Designing a nanobody against a phage tail assembly chaperone

The target is a phage tail assembly chaperone from a bacterial source, and the sequence here may be just one domain of it.

Target sequence: MSLSKDQIFAAEDTGLLKVHVPEWNGDVYIRVMSVGERDAYENEWQRKKDTGVDDFRTKFLVRCLVDENGVRLFDNGDVAKLATKSARVMNRLWMAAMEHNSLSDTSIEELAKNSDPGPQAGHS

Starting nanobody (VHH): EVQLLESGGGEVQPGGSLRLSCAASGFTSPIIFMSWYRQAPGKQREWVSVIFSSGNTNYAESVKGRFTISRDNAKNTLYLQMSSLRAEDTAVYYCTSVTVDRARGGELSEYWGQGTLVTVKP

The site spans target helices and loops, mixing aromatic residues such as Phe56 and Trp94 with charged ones such as Glu42, Arg47 and Asp105. Numbering is sequential along each chain, not by an antibody scheme. All structures and outcomes here come from computation rather than experiment.

1. Problem: The binder's Pro30, in the CDR1 loop, rests against target Ile108. Is the P30N variant predicted to be a stronger binder? Solution: Yes, stronger, and it becomes the best design so far. Asn30 has no steady partner, but the binder shifts: its Ile32 reaches target Ser104, and its Asn56 trades a hydrogen bond with target Asp39 for one with Asn43. Removing the rigid proline may let the loop settle better.

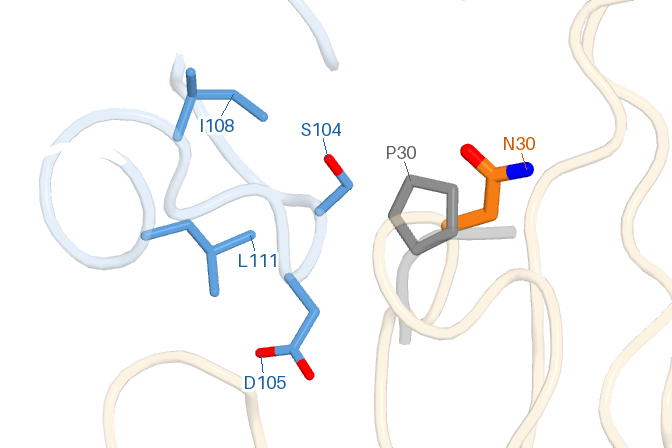
P30N near target Asp105 and Ile108, with the old side chain gray, the new one orange and target residues blue. These views use one predicted model apiece and draw its polar contacts as dashes; the text counts only contacts that most of the models share.

2. Problem: Binder Asn56, in CDR2, lies against target Glu42 and hydrogen-bonds to Asn43. Is N56P likely to make the binder stickier? Solution: No, it is predicted to be far less sticky and is dropped. No reliable bound arrangement emerges. Proline cannot donate a hydrogen bond and may distort the loop.

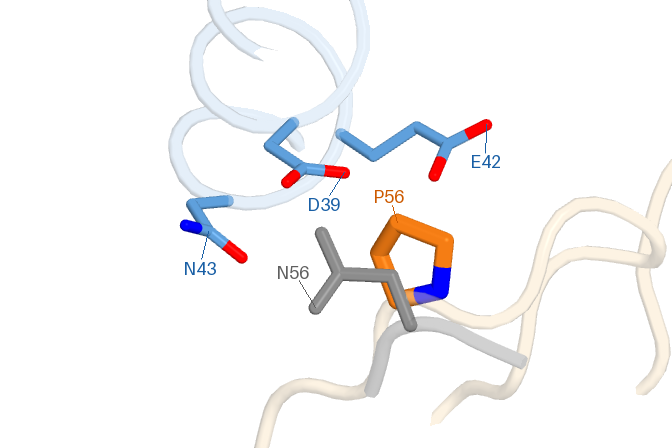
N56P laid onto the earlier design's pose, beside target Asp39, Glu42 and Asn43.

3. Problem: Binder Ile31 (CDR1) pairs backbone to backbone with target Asp105, while binder Val98 (CDR3) touches target Val53. Predict the outcome of I31R plus V98Y on complex formation. Solution: It is predicted to be disfavoured, so neither stays. Arg31 adds a salt bridge to Asp105 and Tyr98 still meets Val53, but the pose moves. The bulky tyrosine may fit poorly, though either mutation could be responsible.

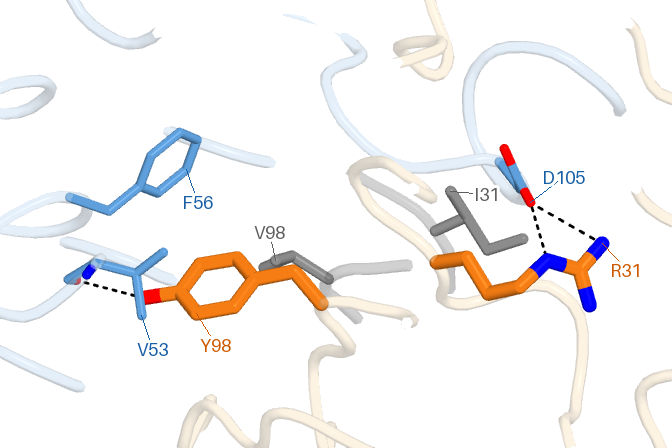
I31R and V98Y with target Val53, Phe56 and Asp105.

4. Problem: The backbone of binder Gly106, in CDR3, hydrogen-bonds to target Trp94. Will the target be bound less tightly after G106E? Solution: Yes, far less tightly in the prediction, so glycine stays. The variant cannot be placed on the target with confidence. This spot may need glycine's flexibility or lack room for a side chain.

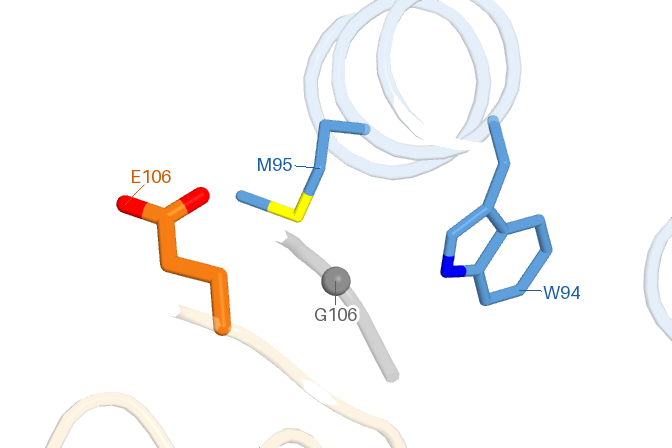
G106E laid onto the earlier design's pose, beside target Trp94 and Met95.

5. Problem: Binder Val50, in CDR2, only grazes target Trp45. Is predicted binding increased, decreased or unchanged by V50Q? Solution: Increased, and the mutation is carried forward. Gln50 just brushes target Glu42 and Trp45. Binder Asn58 gains a hydrogen bond to the Glu42 backbone, while binder Trp47 leaves target Gln46. The benefit may be indirect, through better seating of CDR2.

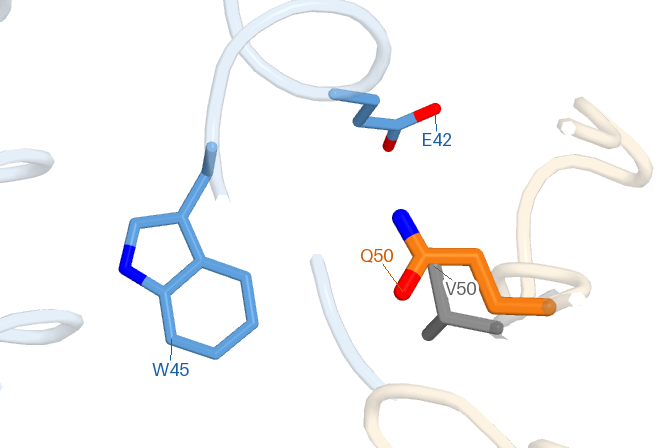
V50Q with target Glu42 and Trp45.

6. Problem: Binder Glu110, in CDR3, lies against target Arg47 and forms a salt bridge with it. Is the E110K variant predicted to be a stronger binder? Solution: No, weaker, and it is set aside. Lys110 pairs with target Asp50 instead, the pose shifts, and binder Asn58 loses its bond to the target's Glu42 backbone. The new charge pair apparently cannot replace the old one.

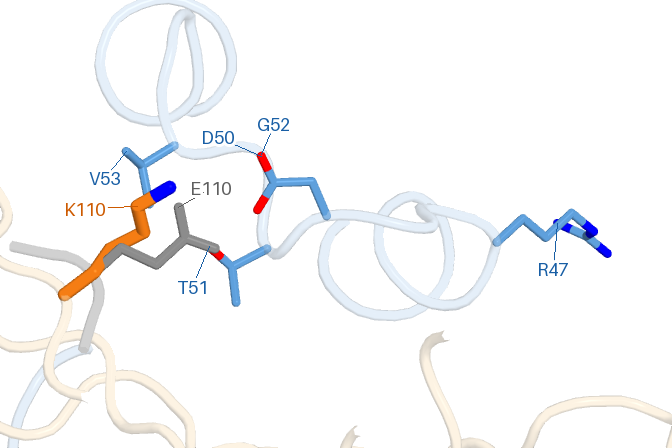
E110K with target Arg47, Asp50 and Val53.

7. Problem: Binder Asn56 now hydrogen-bonds to target Glu42 and Asn43. Is N56H likely to make the binder stickier? Solution: No, predicted binding is about unchanged, and asparagine stays. His56 keeps the Asn43 bond and leans on target Asp39, Glu42 and Asn43. Its broader contact may offset the lost Glu42 bond, and unlike proline it can still donate hydrogen bonds.

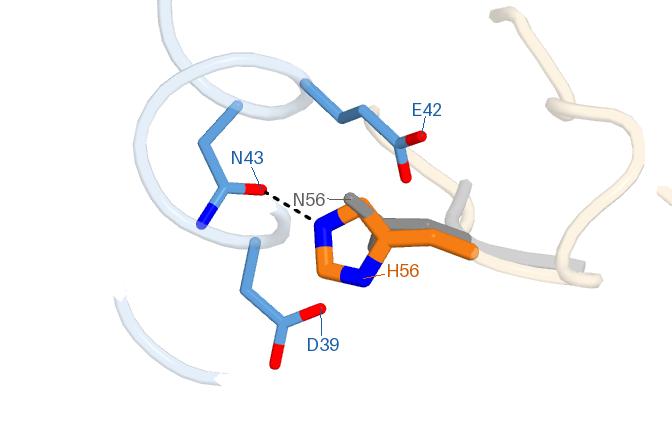
N56H with target Asp39, Glu42 and Asn43.

8. Problem: Binder Phe52, in CDR2, nestles against target Glu42 and Phe56. Predict the outcome of F52I on complex formation. Solution: It is predicted to be strongly disfavoured, and the variant is dropped. Ile52 reaches only Glu42, and in the shifted pose binder Ser54 and Asn56 lose their hydrogen bonds to that residue. The ring probably both covers target Phe56 and positions its own polar neighbours.

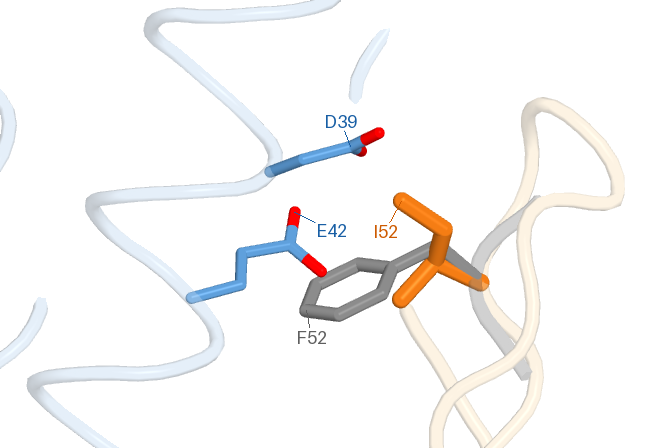
F52I near target Asp39 and Glu42, with the old binder laid onto the new pose.

9. Problem: In CDR1, binder Phe27 has no steady target contact, while Ile32 touches target Phe56, Leu103 and Ser104. Will the target be bound less tightly after F27Y plus I32L? Solution: No, tighter binding is predicted, and both join the best design so far. Leu32 keeps those partners and adds target Trp94, while Tyr27 still has none. Leucine's shape may fill this hydrophobic patch better, although neither mutation is tested alone.

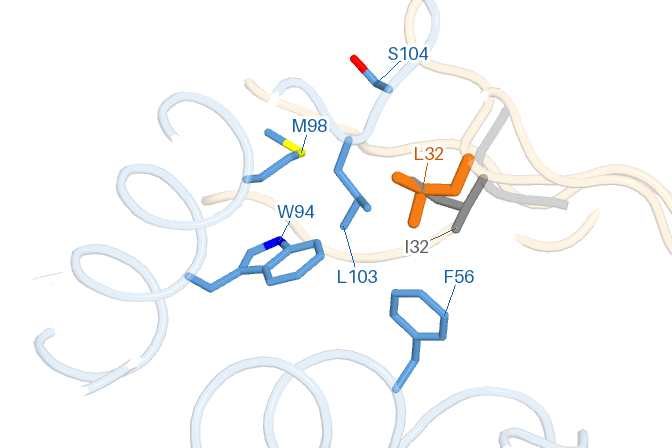
I32L with target Phe56, Trp94, Leu103 and Ser104.

10. Problem: Binder Phe52 still sits against target Glu42 and Phe56. Classify the predicted effect of F52K on binding as increased, decreased or unchanged. Solution: Greatly decreased, so phenylalanine stays. Lys52 meets target Asp39 and Glu42 and hydrogen-bonds to Asn43, but misses Phe56. As the binder moves, its Leu32 leaves target Phe56 and Trp94, and its Ile31 loses the backbone pairing with target Asp105. Again, the ring appears to brace the wider interface.

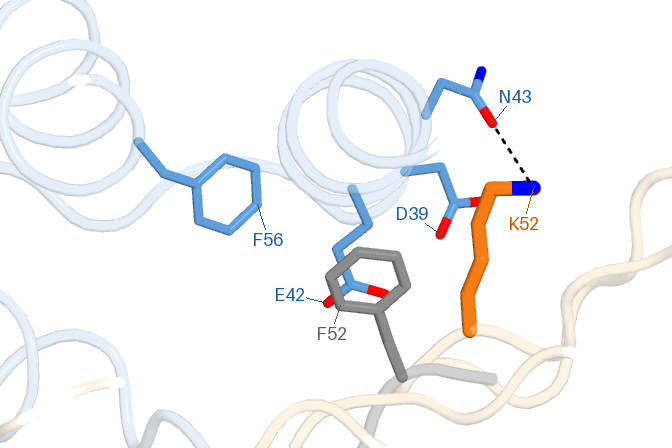
F52K with target Asp39, Glu42, Asn43 and Phe56.

11. Problem: Binder Glu110 holds its salt bridge with target Arg47. Is the E110N variant predicted to be a stronger binder? Solution: No, far weaker, and it is discarded. Asn110 hydrogen-bonds to target Thr51, which binder Tyr37 and Trp112 also now touch, while binder Phe33 leaves target Trp45. A neutral hydrogen bond seems a poor substitute for the charge pair.

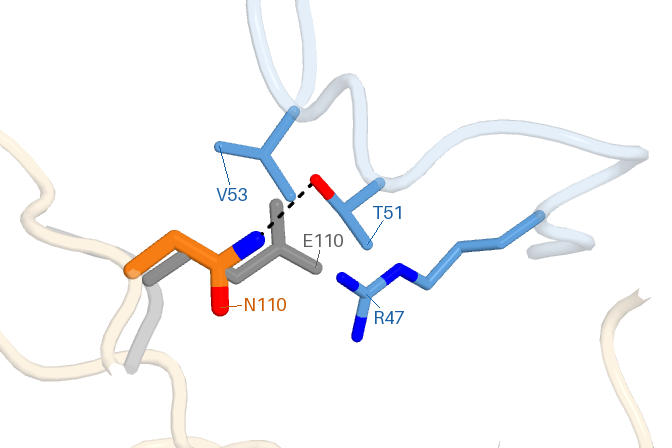
E110N with target Arg47, Thr51 and Val53.

12. Problem: Binder Asn58 (CDR2) hydrogen-bonds to target Asn43 and the Glu42 backbone. Binder Arg102 (CDR3) touches target Met95, forms a salt bridge with Glu99 and hydrogen-bonds to Ser104. Is N58L plus R102N likely to make the binder stickier? Solution: No, it is predicted to be less sticky, and neither is kept. Leu58 still touches Asn43 and Asn102 still touches Met95, but their polar links vanish. Losses at either position could explain the decline.

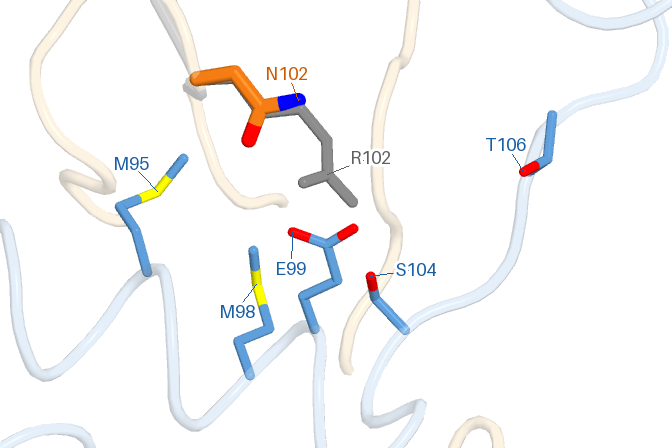
R102N with target Met95, Glu99 and Ser104.

13. Problem: Binder Ser53, in CDR2, hydrogen-bonds to the backbone of target Leu103 and tucks against Ser104 and Asp105. Predict the outcome of S53R on complex formation. Solution: It is predicted to be disfavoured, so serine stays. Arg53 bonds to the Ser104 backbone instead, the pose changes, and binder Leu32 loses target Phe56. Arginine is probably too large to fit without moving the binder.

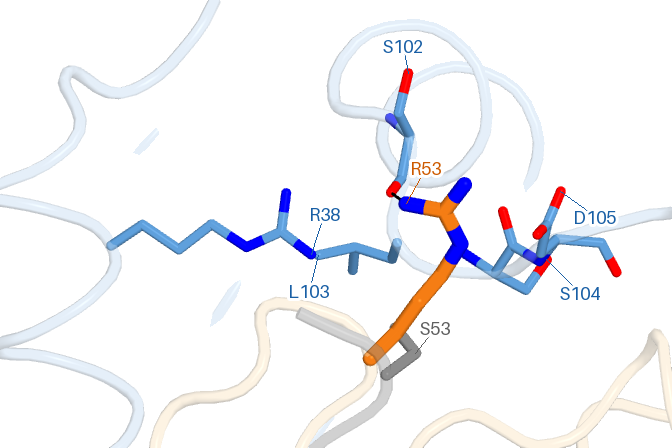
S53R with target Leu103, Ser104 and Asp105.

14. Problem: Binder Asn58 bonds to target Asn43 and the Glu42 backbone. Will the target be bound less tightly after N58G? Solution: Yes, far looser binding is predicted, and the variant is dropped. Gly58 offers only a backbone hydrogen bond to target Gln46, and binder Glu110 loses its salt bridge with target Arg47. The amide, which leucine also lacks, likely helps keep the binder aligned.

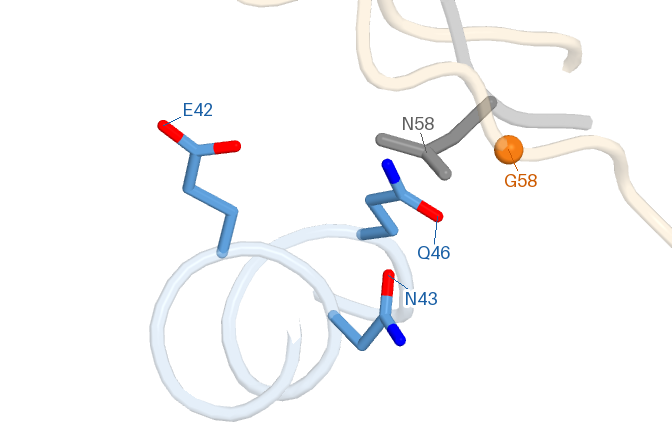
N58G with target Glu42, Asn43 and Gln46.

15. Problem: Binder Glu110 pairs with target Arg47 in the best design so far. Is predicted binding increased, decreased or unchanged by E110I? Solution: Decreased, so glutamate stays. Ile110 settles against target Thr51 and Val53, and binder Tyr37 gains target Asp50 and Thr51, but binder Phe33 loses target Trp45. Like lysine and asparagine, isoleucine gives up Arg47, which is probably their shared cost.

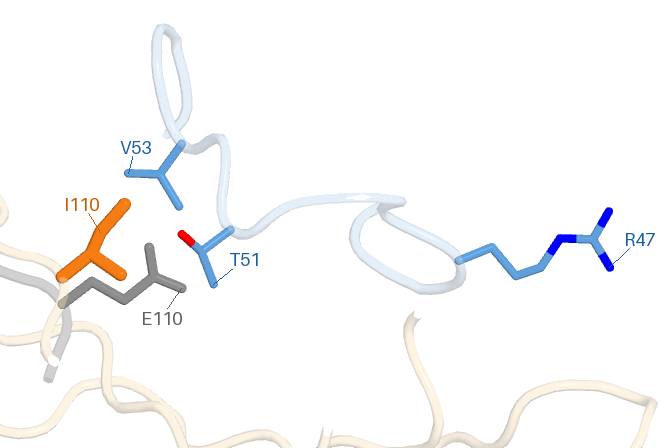
E110I with target Arg47, Thr51 and Val53.

16. Problem: Binder Tyr27 (CDR1) has no lasting target contact, and binder Glu107 (CDR3) only skims target Arg57. Is the variant with Y27L and E107G predicted to be a stronger binder? Solution: No, far weaker, and neither is kept. Both positions remain about as detached as before. Binder Leu32 gains target Met98, and binder Asn58 no longer rests against target Asn43. These small changes do not explain so large a drop.

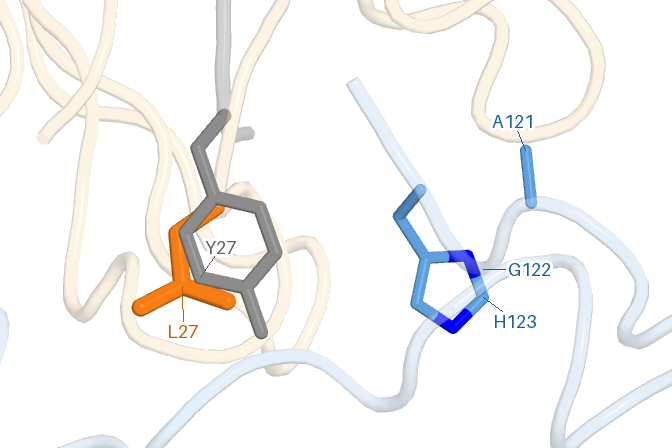
Y27L with target Ala121, Gly122 and His123.

17. Problem: Binder Ser29, in CDR1, lightly brushes target Asp105. Is S29L likely to make the binder stickier? Solution: No, predicted binding is about the same, and serine stays. Leu29 makes only glancing contact with target Asp105 and Ser107, probably burying too little surface to matter.

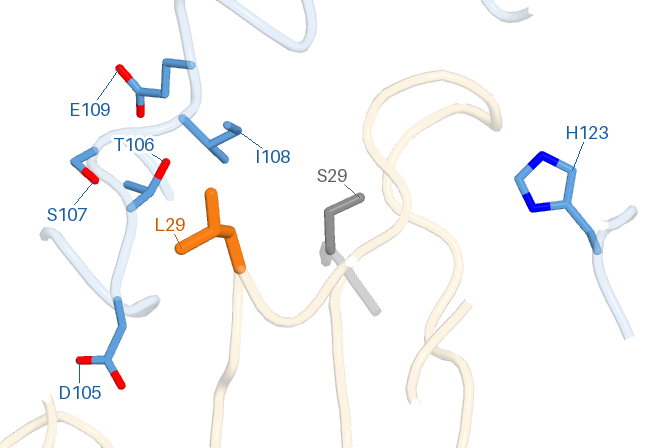
S29L with target Asp105, Thr106 and Ser107.

The best design overall is variant 9, which carries F27Y, P30N, I32L and V50Q. It is predicted to bind far better than the start, with a confidently modelled interface in which binder Asn30 now hydrogen-bonds to target Thr106.

Final sequence: EVQLLESGGGEVQPGGSLRLSCAASGYTSNILFMSWYRQAPGKQREWVSQIFSSGNTNYAESVKGRFTISRDNAKNTLYLQMSSLRAEDTAVYYCTSVTVDRARGGELSEYWGQGTLVTVKP

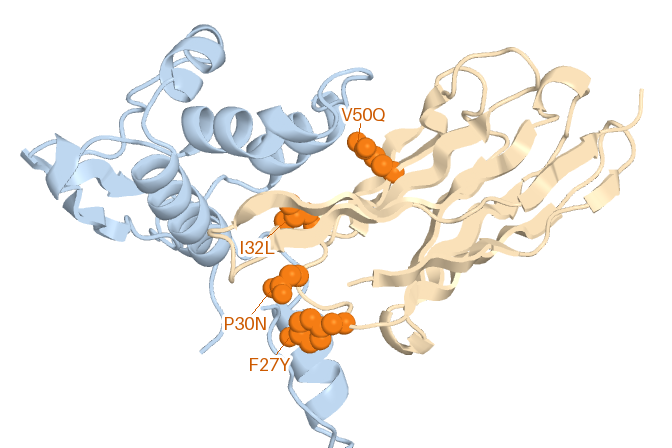
The final complex, with the target pale blue, the binder pale orange and side chains that differ from the start as orange spheres.

What does this target want from a binder? The predictions favour a hydrophobic centre, with binder Leu32, Phe33, Phe52 and Leu108 gathered around target Phe56 and Leu32 also reaching target Trp94. Position 52 does best with its aromatic ring.

Around that centre, they favour matched polar groups. Binder Glu110 supplies the negative charge for target Arg47, while binder Arg71 and Arg102 pair with target Asp105 and Glu99. In CDR2, the compact Ser54, Asn56 and Asn58 hydrogen-bond along target Glu42 and Asn43, with glutamine preferred to valine at binder position 50 and histidine tolerated at 56. Binder positions 53 and 106 do best kept small, as serine and glycine.

The predictions argue against proline at binder positions 30 and 56, long charged side chains at 53 and 106, and removing the ring at 52, the amide at 58 or the acid at 110. New contacts are not expected to help when they come at the expense of these anchors.